Editing a nanobody against a thioesterase domain-containing protein

The target is a thioesterase domain-containing protein from Alphaproteobacteria. The site spans several strands and their neighbouring loops, where acidic and basic side chains lie among hydrophobic ones. The binder is a nanobody of 113 residues. All structures here are computer models, and the effects on binding are predicted from them, not measured.

Target sequence: MSDAAEIRMDAGALNAFLHRAFPEVDPEQMPQVLEVEAGRALLKLPYASRQLRPGGVISGPTMMSLADTAAYAMILARIGEVALSVTTSLNIHFLRGCKPGDLYAEATLLKLGRRIATVDVLMWTQGRERAAAKATVAYAIP

Starting nanobody: EVQLVESGGGVVQPGGSLRLSCVASRIDVSRLVIAWYRQTPGNQRDWLATITRRGYLDYADSVKGRFTVSRDNAKNTVYLQMNSLRPEDTALYYCRDIRDDYWGQGTLVTVSS

Predicted starting complex, target first:
């Protein structure tokens, strides 16, 4: 595994980029990149009560948004600051009600092609064995 | 399955310092993402700090500048160094493996004059 040799943006660079690219997002509510490897990234969305749906669980749209950001971060970690990469598909499975808490997302790079990248994202508040959702996200690279 | 044990809690005066330990067993601590939490009676556990497998550190604003996390792989231990302690820091402190959701039993810190 040659993770360091294949990383163009580390966690710090990705976080700085996300803050610049999405200036309307409250900095305290921005997803945070915690860890980056050549094929894997870990992110955290700090909990906020506005994320809840009726029934007191974290909403599907919140998880979909985090999955998209996690995939974007994973891809940019490998190819550099290509801000105009865009989502072409997102398929998500909601596995169980997502209990309130800091929401973690672990992105796994499935394929990095010249024009299309595909990433799996697993999300949880209570550990990976009790994941709340799993998404597959594809991006077009200009 | 990792096992986590906290220690180092105790009674300290305001302005004092204390170092907590989170000893891991059954898994090398370098393969864990460890977070520190604290809990006061009647409240939810509050996140304080995280150390990732690669050593990336993240801190809650309420403790930034006063608390420092470090890791000693040889001792399989993560530390929470707490400086400039205040009565508000009185709580039960936990470490957690956030990827597989294992918690220690907690160690009590009391800050009182």
């Amino acid at each position: 595994m040659s993770d360091a040799a294949e990383i163009r943006m580390d966690a710090g660079a990705l976080n700085a980029f996300l803050h610049r690219a999405f200036p309307e997002v409250d900095p305290e509510q921005m997803p945070q990149v915690l860890e980056v490897e050549a094929g894997r990234a870990l992110l955290k969305l700090p909990y906020a009560s506005r994320q809840l749906r009726p029934g007191g669980v974290i909403s599907g749209p919140t998880m979909m948004s985090l999955a998209d950001t996690a995939a974007y971060a994973m891809i940019l970690a490998r190819i550099g600051e290509v801000a105009l990469s865009v989502t072409t598909s997102l398929n998500i499975h909601f596995l169980r009600g997502c209990k309130p808490g800091d929401l973690y997302a672990e992105a796994t790079l499935l394929k990095l092609g010249r024009r299309i990248a595909t990433v799996d994202v697993l999300m949880w508040t209570q550990g990976r064995e009790r994941a709340a959702a799993k998404a597959t996200v594809a991006y077009a690279i200009p | 399955e990792v096992q986590l044990v906290e220690s180092g809690g105790g009674v300290v005066q305001p302005g004092g310092s204390l170092r907590l330990s989170c000893v891991a067993s059954r898994i090398d601590v370098s393969r864990l993402v460890i977070a520190w939490y604290r809990q006061t009676p009647g409240n939810q556990r509050d996140w304080l700090a995280t150390i990732t497998r690669r050593g990336y550190l993240d801190y809650a604003d309420s403790v930034k500048g006063r608390f420092t996390v470090s890791r000693d792989n040889a001792k399989n231990t993560v530390y929470l160094q707490m400086n400039s302690l205040r009565p508000e820091d009185t709580a039960l402190y936990y470490c957690r493996d956030i990827r597989d959701d294992y918690w220690g039993q907690g160690t009590l810190v009391t800050v009182s004059s």

Numbering is sequential along each chain and follows no antibody scheme. At the start, the nanobody's first binding loop, CDR1, touches target Leu42. CDR2 lies against target Leu34 and Glu35, while CDR3 reaches target Tyr104, Glu106 and the stretch from Trp124 to Arg128.

Mutant 1. Binder Asp100, in CDR3, forms a salt bridge with target Arg128. What does Asp100 to Tyr do?

Result: Predicted binding is stronger, and the edit is carried forward. Tyr100 only grazes target Gly127, while binder Arg53 trades a salt bridge with target Glu37 for one with Glu106. The ring's own contacts do not explain the gain, which may come from a shift across the interface.

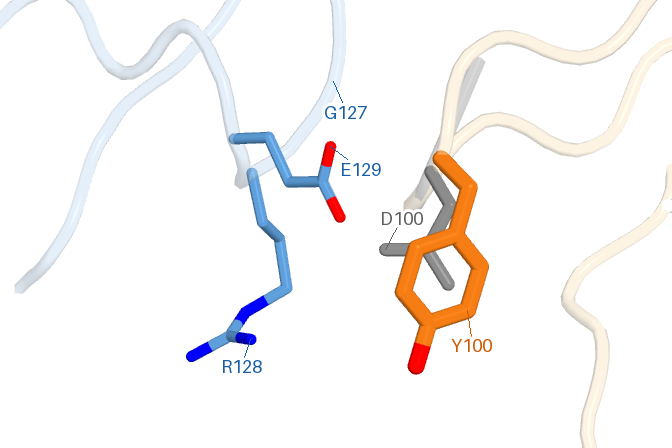
Asp100 to Tyr, with the old side chain in gray, the new one in orange, and target Gly127, Arg128 and Glu129 in blue. The close-ups each come from a single predicted structure, whose polar contacts are dashed; the text goes by what most predictions agree on, which may be fewer bonds.

Mutant 2. In CDR2, Tyr56 rests on target Leu34. In CDR3, Ile98 touches target Tyr104 and Trp124, and its backbone hydrogen bonds to the latter. How do Tyr56 to Asn and Ile98 to Leu fare together?

Result: The mutant is a far poorer predicted binder than the best design so far and cannot be placed reliably. Losing the ring or moving the side-chain branch may spoil the fit, but the two effects cannot be separated.

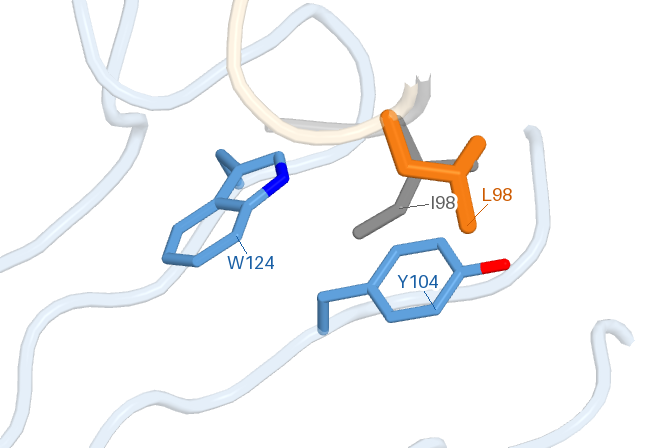
Ile98 to Leu, overlaid on the earlier design's pose, beside target Tyr104 and Trp124.

Mutant 3. Asp101, in CDR3, lies against target Gln126. What follows from Asp101 to Gly?

Result: Predicted binding is much weaker, with no dependable pose. Glycine removes the side chain and frees the backbone, so CDR3 may lose both a contact and some of its shape.

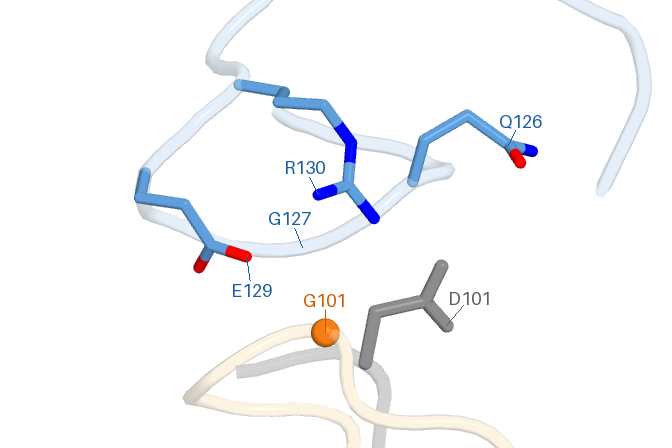
Asp101 to Gly near target Gln126, Gly127, Glu129 and Arg130.

Mutant 4. Binder Ile98 touches target Tyr104 and Trp124. Binder Arg99 forms a salt bridge with target Glu106, but also lies against the like-charged target Arg128, sharing a backbone hydrogen bond with it. What happens with Ile98 to Val and Arg99 to Glu?

Result: The modelled interface improves, and both edits are kept. Val98 retains the Tyr104 contact and the backbone bond to Trp124. Glu99 keeps the bond to Arg128, touches Trp124 and forms a salt bridge with target Arg40, while binder Tyr100 settles against target Arg128 and Glu129. An acid may suit the two target arginines despite the nearby target Glu35 and Glu106, though neither edit is tested alone.

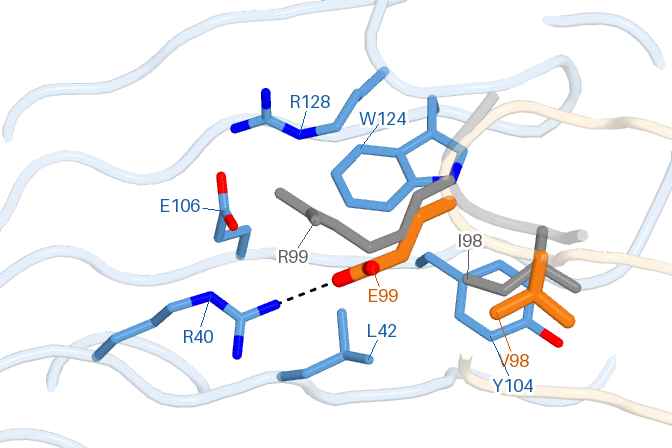
Arg99 to Glu and Ile98 to Val among target Arg40, Tyr104, Glu106, Trp124 and Arg128.

Mutant 5. Arg54, in CDR2, has no lasting contact with the target. What is the effect of Arg54 to Thr?

Result: Predicted binding is about the same, so Arg54 stays. Thr54 brushes target Glu35, and binder Tyr56 regains a contact with target Leu34. Neither side chain at 54 seems to contribute much.

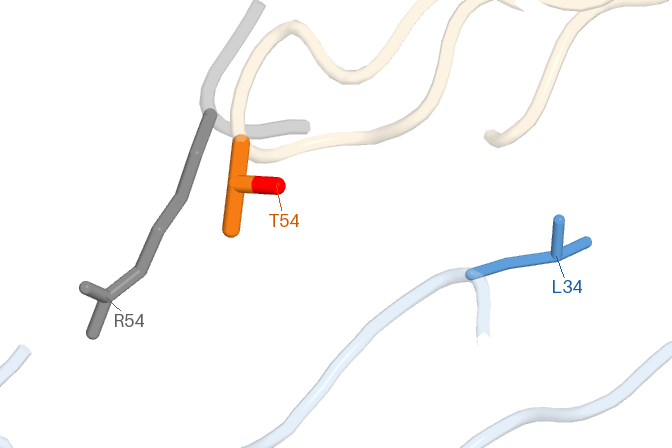
Arg54 to Thr with target Leu34.

Mutant 6. Asp58, in CDR2, just reaches target Gln32, and binder Tyr100 rests on target Arg128 and Glu129. What do Asp58 to Asn and Tyr100 to Val produce?

Result: The modelled interface deteriorates sharply, and the pose is uncertain. Valine lacks the ring's reach, but either edit could be responsible.

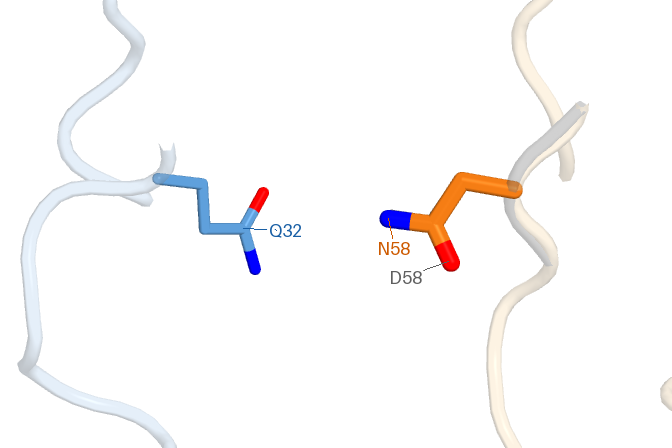
Asp58 to Asn, overlaid on the earlier design's pose, near target Gln32.

Mutant 7. Binder Arg53 holds target Glu35 through a salt bridge, packing and a backbone hydrogen bond. Binder Glu99 pairs with target Arg40, and binder Tyr100 lies on target Arg128 and Glu129. How do Arg53 to Lys, Glu99 to Asp and Tyr100 to Phe fare?

Result: This is a much poorer predicted binder, without a reliable placement. All charges are preserved, which suggests that length or hydrogen-bonding groups matter at one or more of these positions.

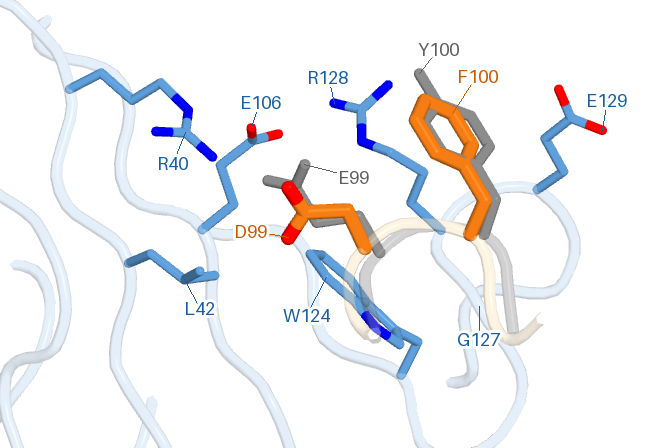
Glu99 to Asp and Tyr100 to Phe, overlaid on the earlier design's pose, with target Arg40, Trp124, Arg128 and Glu129.

Mutant 8. Binder Tyr100 contacts target Arg128 and Glu129. What does Tyr100 to Asp, restoring the starting residue, do here?

Result: Predicted binding is far weaker, and no trustworthy pose emerges. Besides removing the ring, the edit puts an acid between binder Glu99 and Asp101, near target Glu129, so crowded negative charge is a plausible cause.

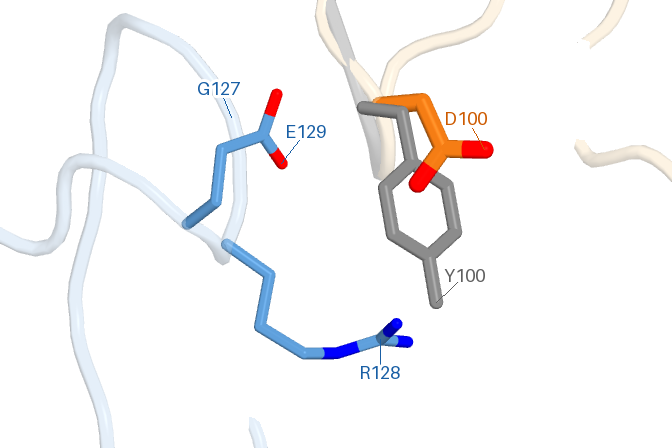
Tyr100 to Asp beside target Gly127, Arg128 and Glu129.

Mutant 9. Binder Asp58 makes only glancing contact with target Gln32. What does Asp58 to Asn do alone?

Result: The modelled interface deteriorates greatly. Asn58 touches target Leu34 and hydrogen bonds to its backbone, and binder Trp47 meets target Lys44. However, binder Arg53 loses its backbone bond to target Glu35, and binder Glu99 leaves target Trp124. The new contacts may draw the nanobody away from more valuable ones. This edit could also suffice to explain mutant 6.

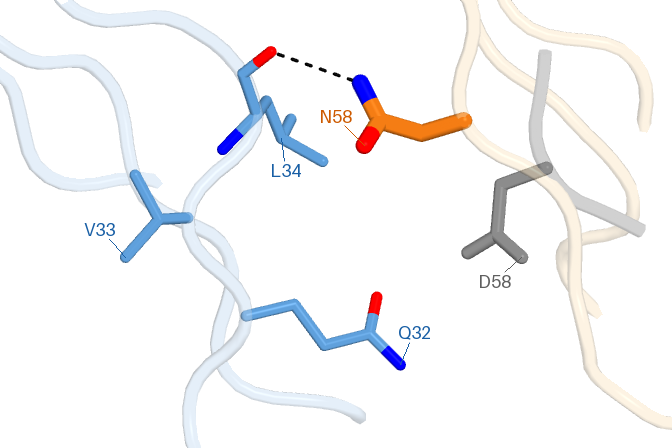
Asp58 to Asn with target Gln32, Val33 and Leu34.

Mutant 10. In CDR3, Arg96 hydrogen bonds to the backbone of target Thr125, Glu99 meets target Arg40 and Trp124, and Tyr100 meets target Arg128 and Glu129. What comes of Arg96 to Lys, Glu99 to Ile and Tyr100 to Phe?

Result: Together they make a far poorer predicted binder. Lys96 hardly reaches Thr125, and Phe100 only skims target Gly127. Ile99 keeps the backbone bond to Arg128 but cannot form a salt bridge. Lost polar contacts probably contribute, though no single edit can be blamed.

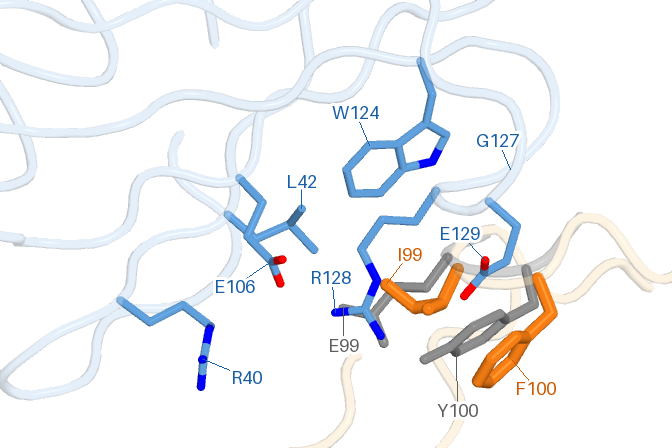
Glu99 to Ile and Tyr100 to Phe among target Arg40, Trp124, Gly127, Arg128 and Glu129.

Mutant 11. Binder Arg53 pairs with target Glu35 while sitting near the positive target Arg40. How does Arg53 to Tyr fare?

Result: Predicted binding is much weaker, and the nanobody has no clear position. The salt bridge is probably worth more than any relief from repulsion, or the ring may simply fit badly.

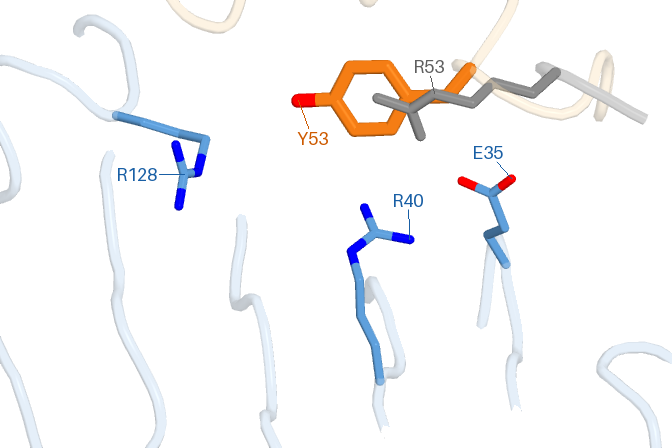
Arg53 to Tyr near target Glu35, Arg40 and Arg128.

Mutant 12. Asp28 and Ser30, in CDR1, make no consistent target contact, while binder Tyr100 touches target Arg128 and Glu129. What follows from Asp28 to Ala, Ser30 to Asn and Tyr100 to Asp?

Result: The mutant is a much poorer predicted binder with an unresolved pose. Tyr100 to Asp does comparable harm alone, so this says little about the CDR1 edits.

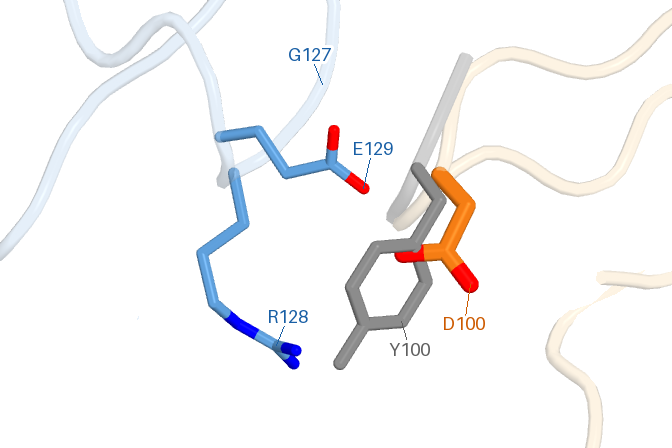
Tyr100 to Asp with target Gly127, Arg128 and Glu129.

Mutant 13. Along CDR3, Val98 touches target Tyr104, Glu99 pairs with target Arg40, and Tyr100 rests on target Arg128 and Glu129. What do Val98 to Ile, Glu99 to Tyr and Tyr100 to Asp do?

Result: Predicted binding is far weaker, with no convincing placement. The mutant gives up both the ring at 100 and the acid that pairs with Arg40, and either loss may contribute.

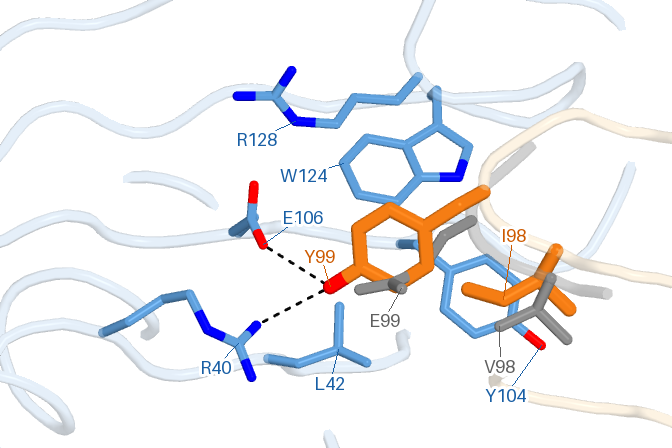
Glu99 to Tyr and Val98 to Ile among target Arg40, Tyr104, Trp124 and Arg128.

Mutant 14. Asp28 in CDR1 and Gly55 in CDR2 have no regular target partner, and binder Asp101 lies against target Gln126. What happens with Asp28 to Ala, Gly55 to Leu and Asp101 to Thr?

Result: The modelled interface improves, and all three edits enter the best design so far. Thr101 fits against target Gln126, Gly127, Glu129 and Arg130, bonding backbone to backbone with Gln126 and hydrogen bonding to Glu129. Binder Arg96 adds a bond to the Gln126 backbone, although binder Tyr100 leaves target Arg128. Ala28 and Leu55 still lack partners, so the contacts point to threonine, which is neutral and can donate a hydrogen bond, but no mutant isolates it.

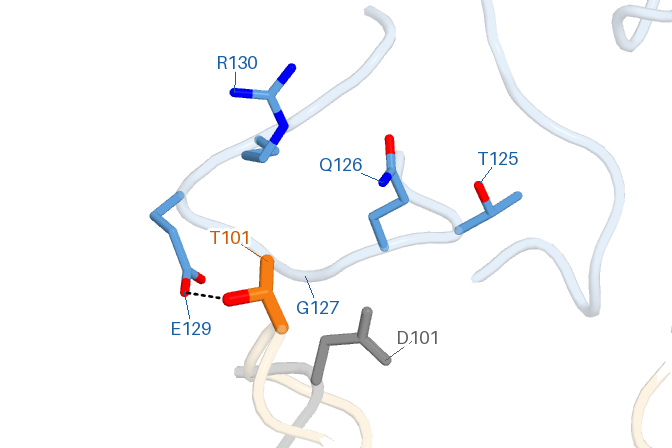
Asp101 to Thr beside target Thr125, Gln126, Gly127, Glu129 and Arg130.

Mutant 15. Binder Tyr100 now rests on target Glu129, and binder Thr101 bonds to target Gln126 and Glu129. How do Tyr100 to Asn and Thr101 to Arg fare?

Result: Predicted binding is essentially unchanged, and the edits are not kept. Asn100 grazes target Gln126 and Gly127, Arg101 lies against the like-charged target Arg130, and binder Arg96 loses its bond to Gln126. These sparser contacts do not explain why the mutant holds level.

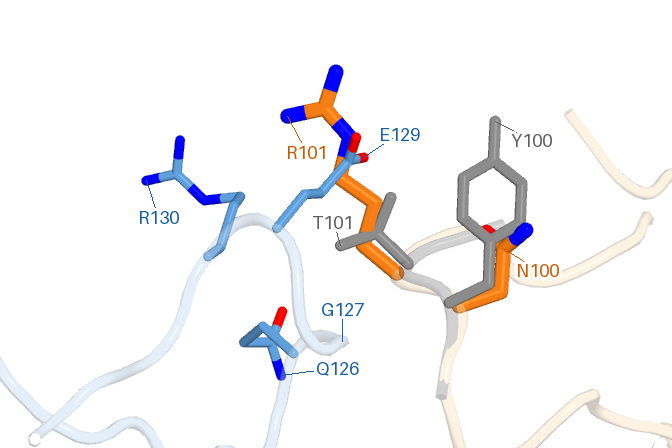
Thr101 to Arg and Tyr100 to Asn with target Gln126, Gly127, Glu129 and Arg130.

Mutant 16. Binder Tyr100 touches the acidic target Glu129. What does Tyr100 to Lys do?

Result: Predicted binding is weaker. Lys100 forms no salt bridge and only brushes target Gln126 and Gly127. Binder Arg96 loses its bond to Gln126, and binder Thr101 loses its backbone bonds to Gln126 and Glu129. The ring may help hold these neighbours in place.

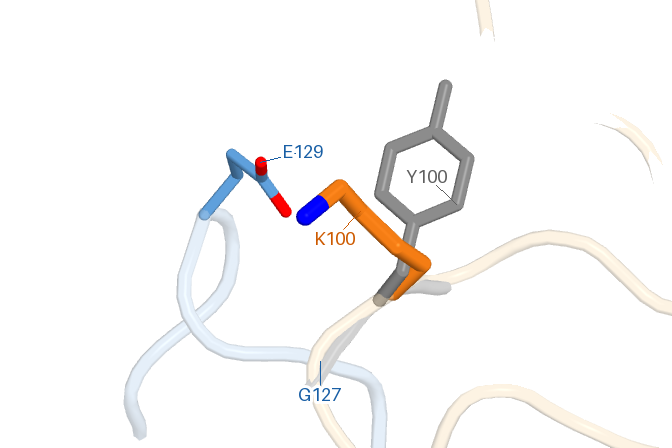
Tyr100 to Lys near target Gly127 and Glu129.

Mutant 17. Binder Asp58 skims target Gln32, binder Arg96 bonds to the backbone of target Thr125 and Gln126, and binder Glu99 pairs with target Arg40. What comes of Asp58 to Asn, Arg96 to Leu and Glu99 to Leu?

Result: The modelled interface deteriorates severely. Leu96 finds no stable partner, and Leu99 still touches target Trp124 but lacks the salt bridge. Asn58 again meets target Leu34, while binder Arg53 and Thr101 lose backbone bonds. Since Asp58 to Asn is harmful alone, the leucines' share is uncertain.

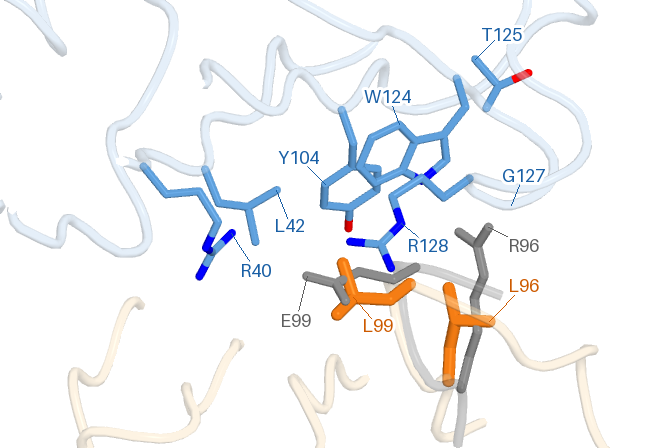
Glu99 to Leu and Arg96 to Leu among target Arg40, Trp124, Thr125 and Arg128.

The best design overall is mutant 14, a far better predicted binder than the start, with a confidently modelled interface. It carries Asp28 to Ala, Gly55 to Leu, Ile98 to Val, Arg99 to Glu, Asp100 to Tyr and Asp101 to Thr.

Final nanobody: EVQLVESGGGVVQPGGSLRLSCVASRIAVSRLVIAWYRQTPGNQRDWLATITRRLYLDYADSVKGRFTVSRDNAKNTVYLQMNSLRPEDTALYYCRDVEYTYWGQGTLVTVSS

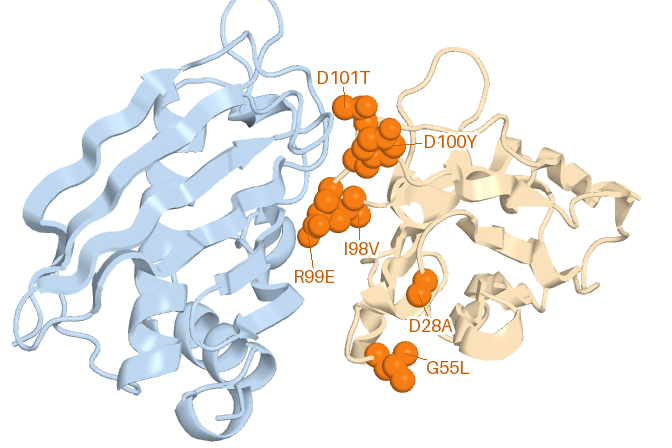
The whole final complex, with the target in pale blue, the binder in pale orange and the side chains that differ from the start as orange spheres.

What does this target want from a binder? The predictions favor a CDR3 that follows target Trp124 to Arg130 through hydrogen bonds, many involving backbone. On the binder, that means a long donor, arginine, at 96, a branched hydrophobic residue at 98 against target Tyr104, and glutamate at 99 to reach target Arg40. Tyrosine at 100 and a small polar threonine at 101 complete the fit, although asparagine and arginine together do about as well. The choices at 96, 98, 99 and 101 rest on combined edits and are less certain.

Elsewhere, the favored model has binder Thr52 against target Leu34 and Glu35, the positive binder Arg53 paired with Glu35, and framework Tyr37 hydrogen bonded to target Asp102 and Tyr104. Binder Asp58 is worth keeping despite its slight contact. The predictions disfavor tyrosine at 53, asparagine at 58, aspartate or lysine at 100, and glycine at 101.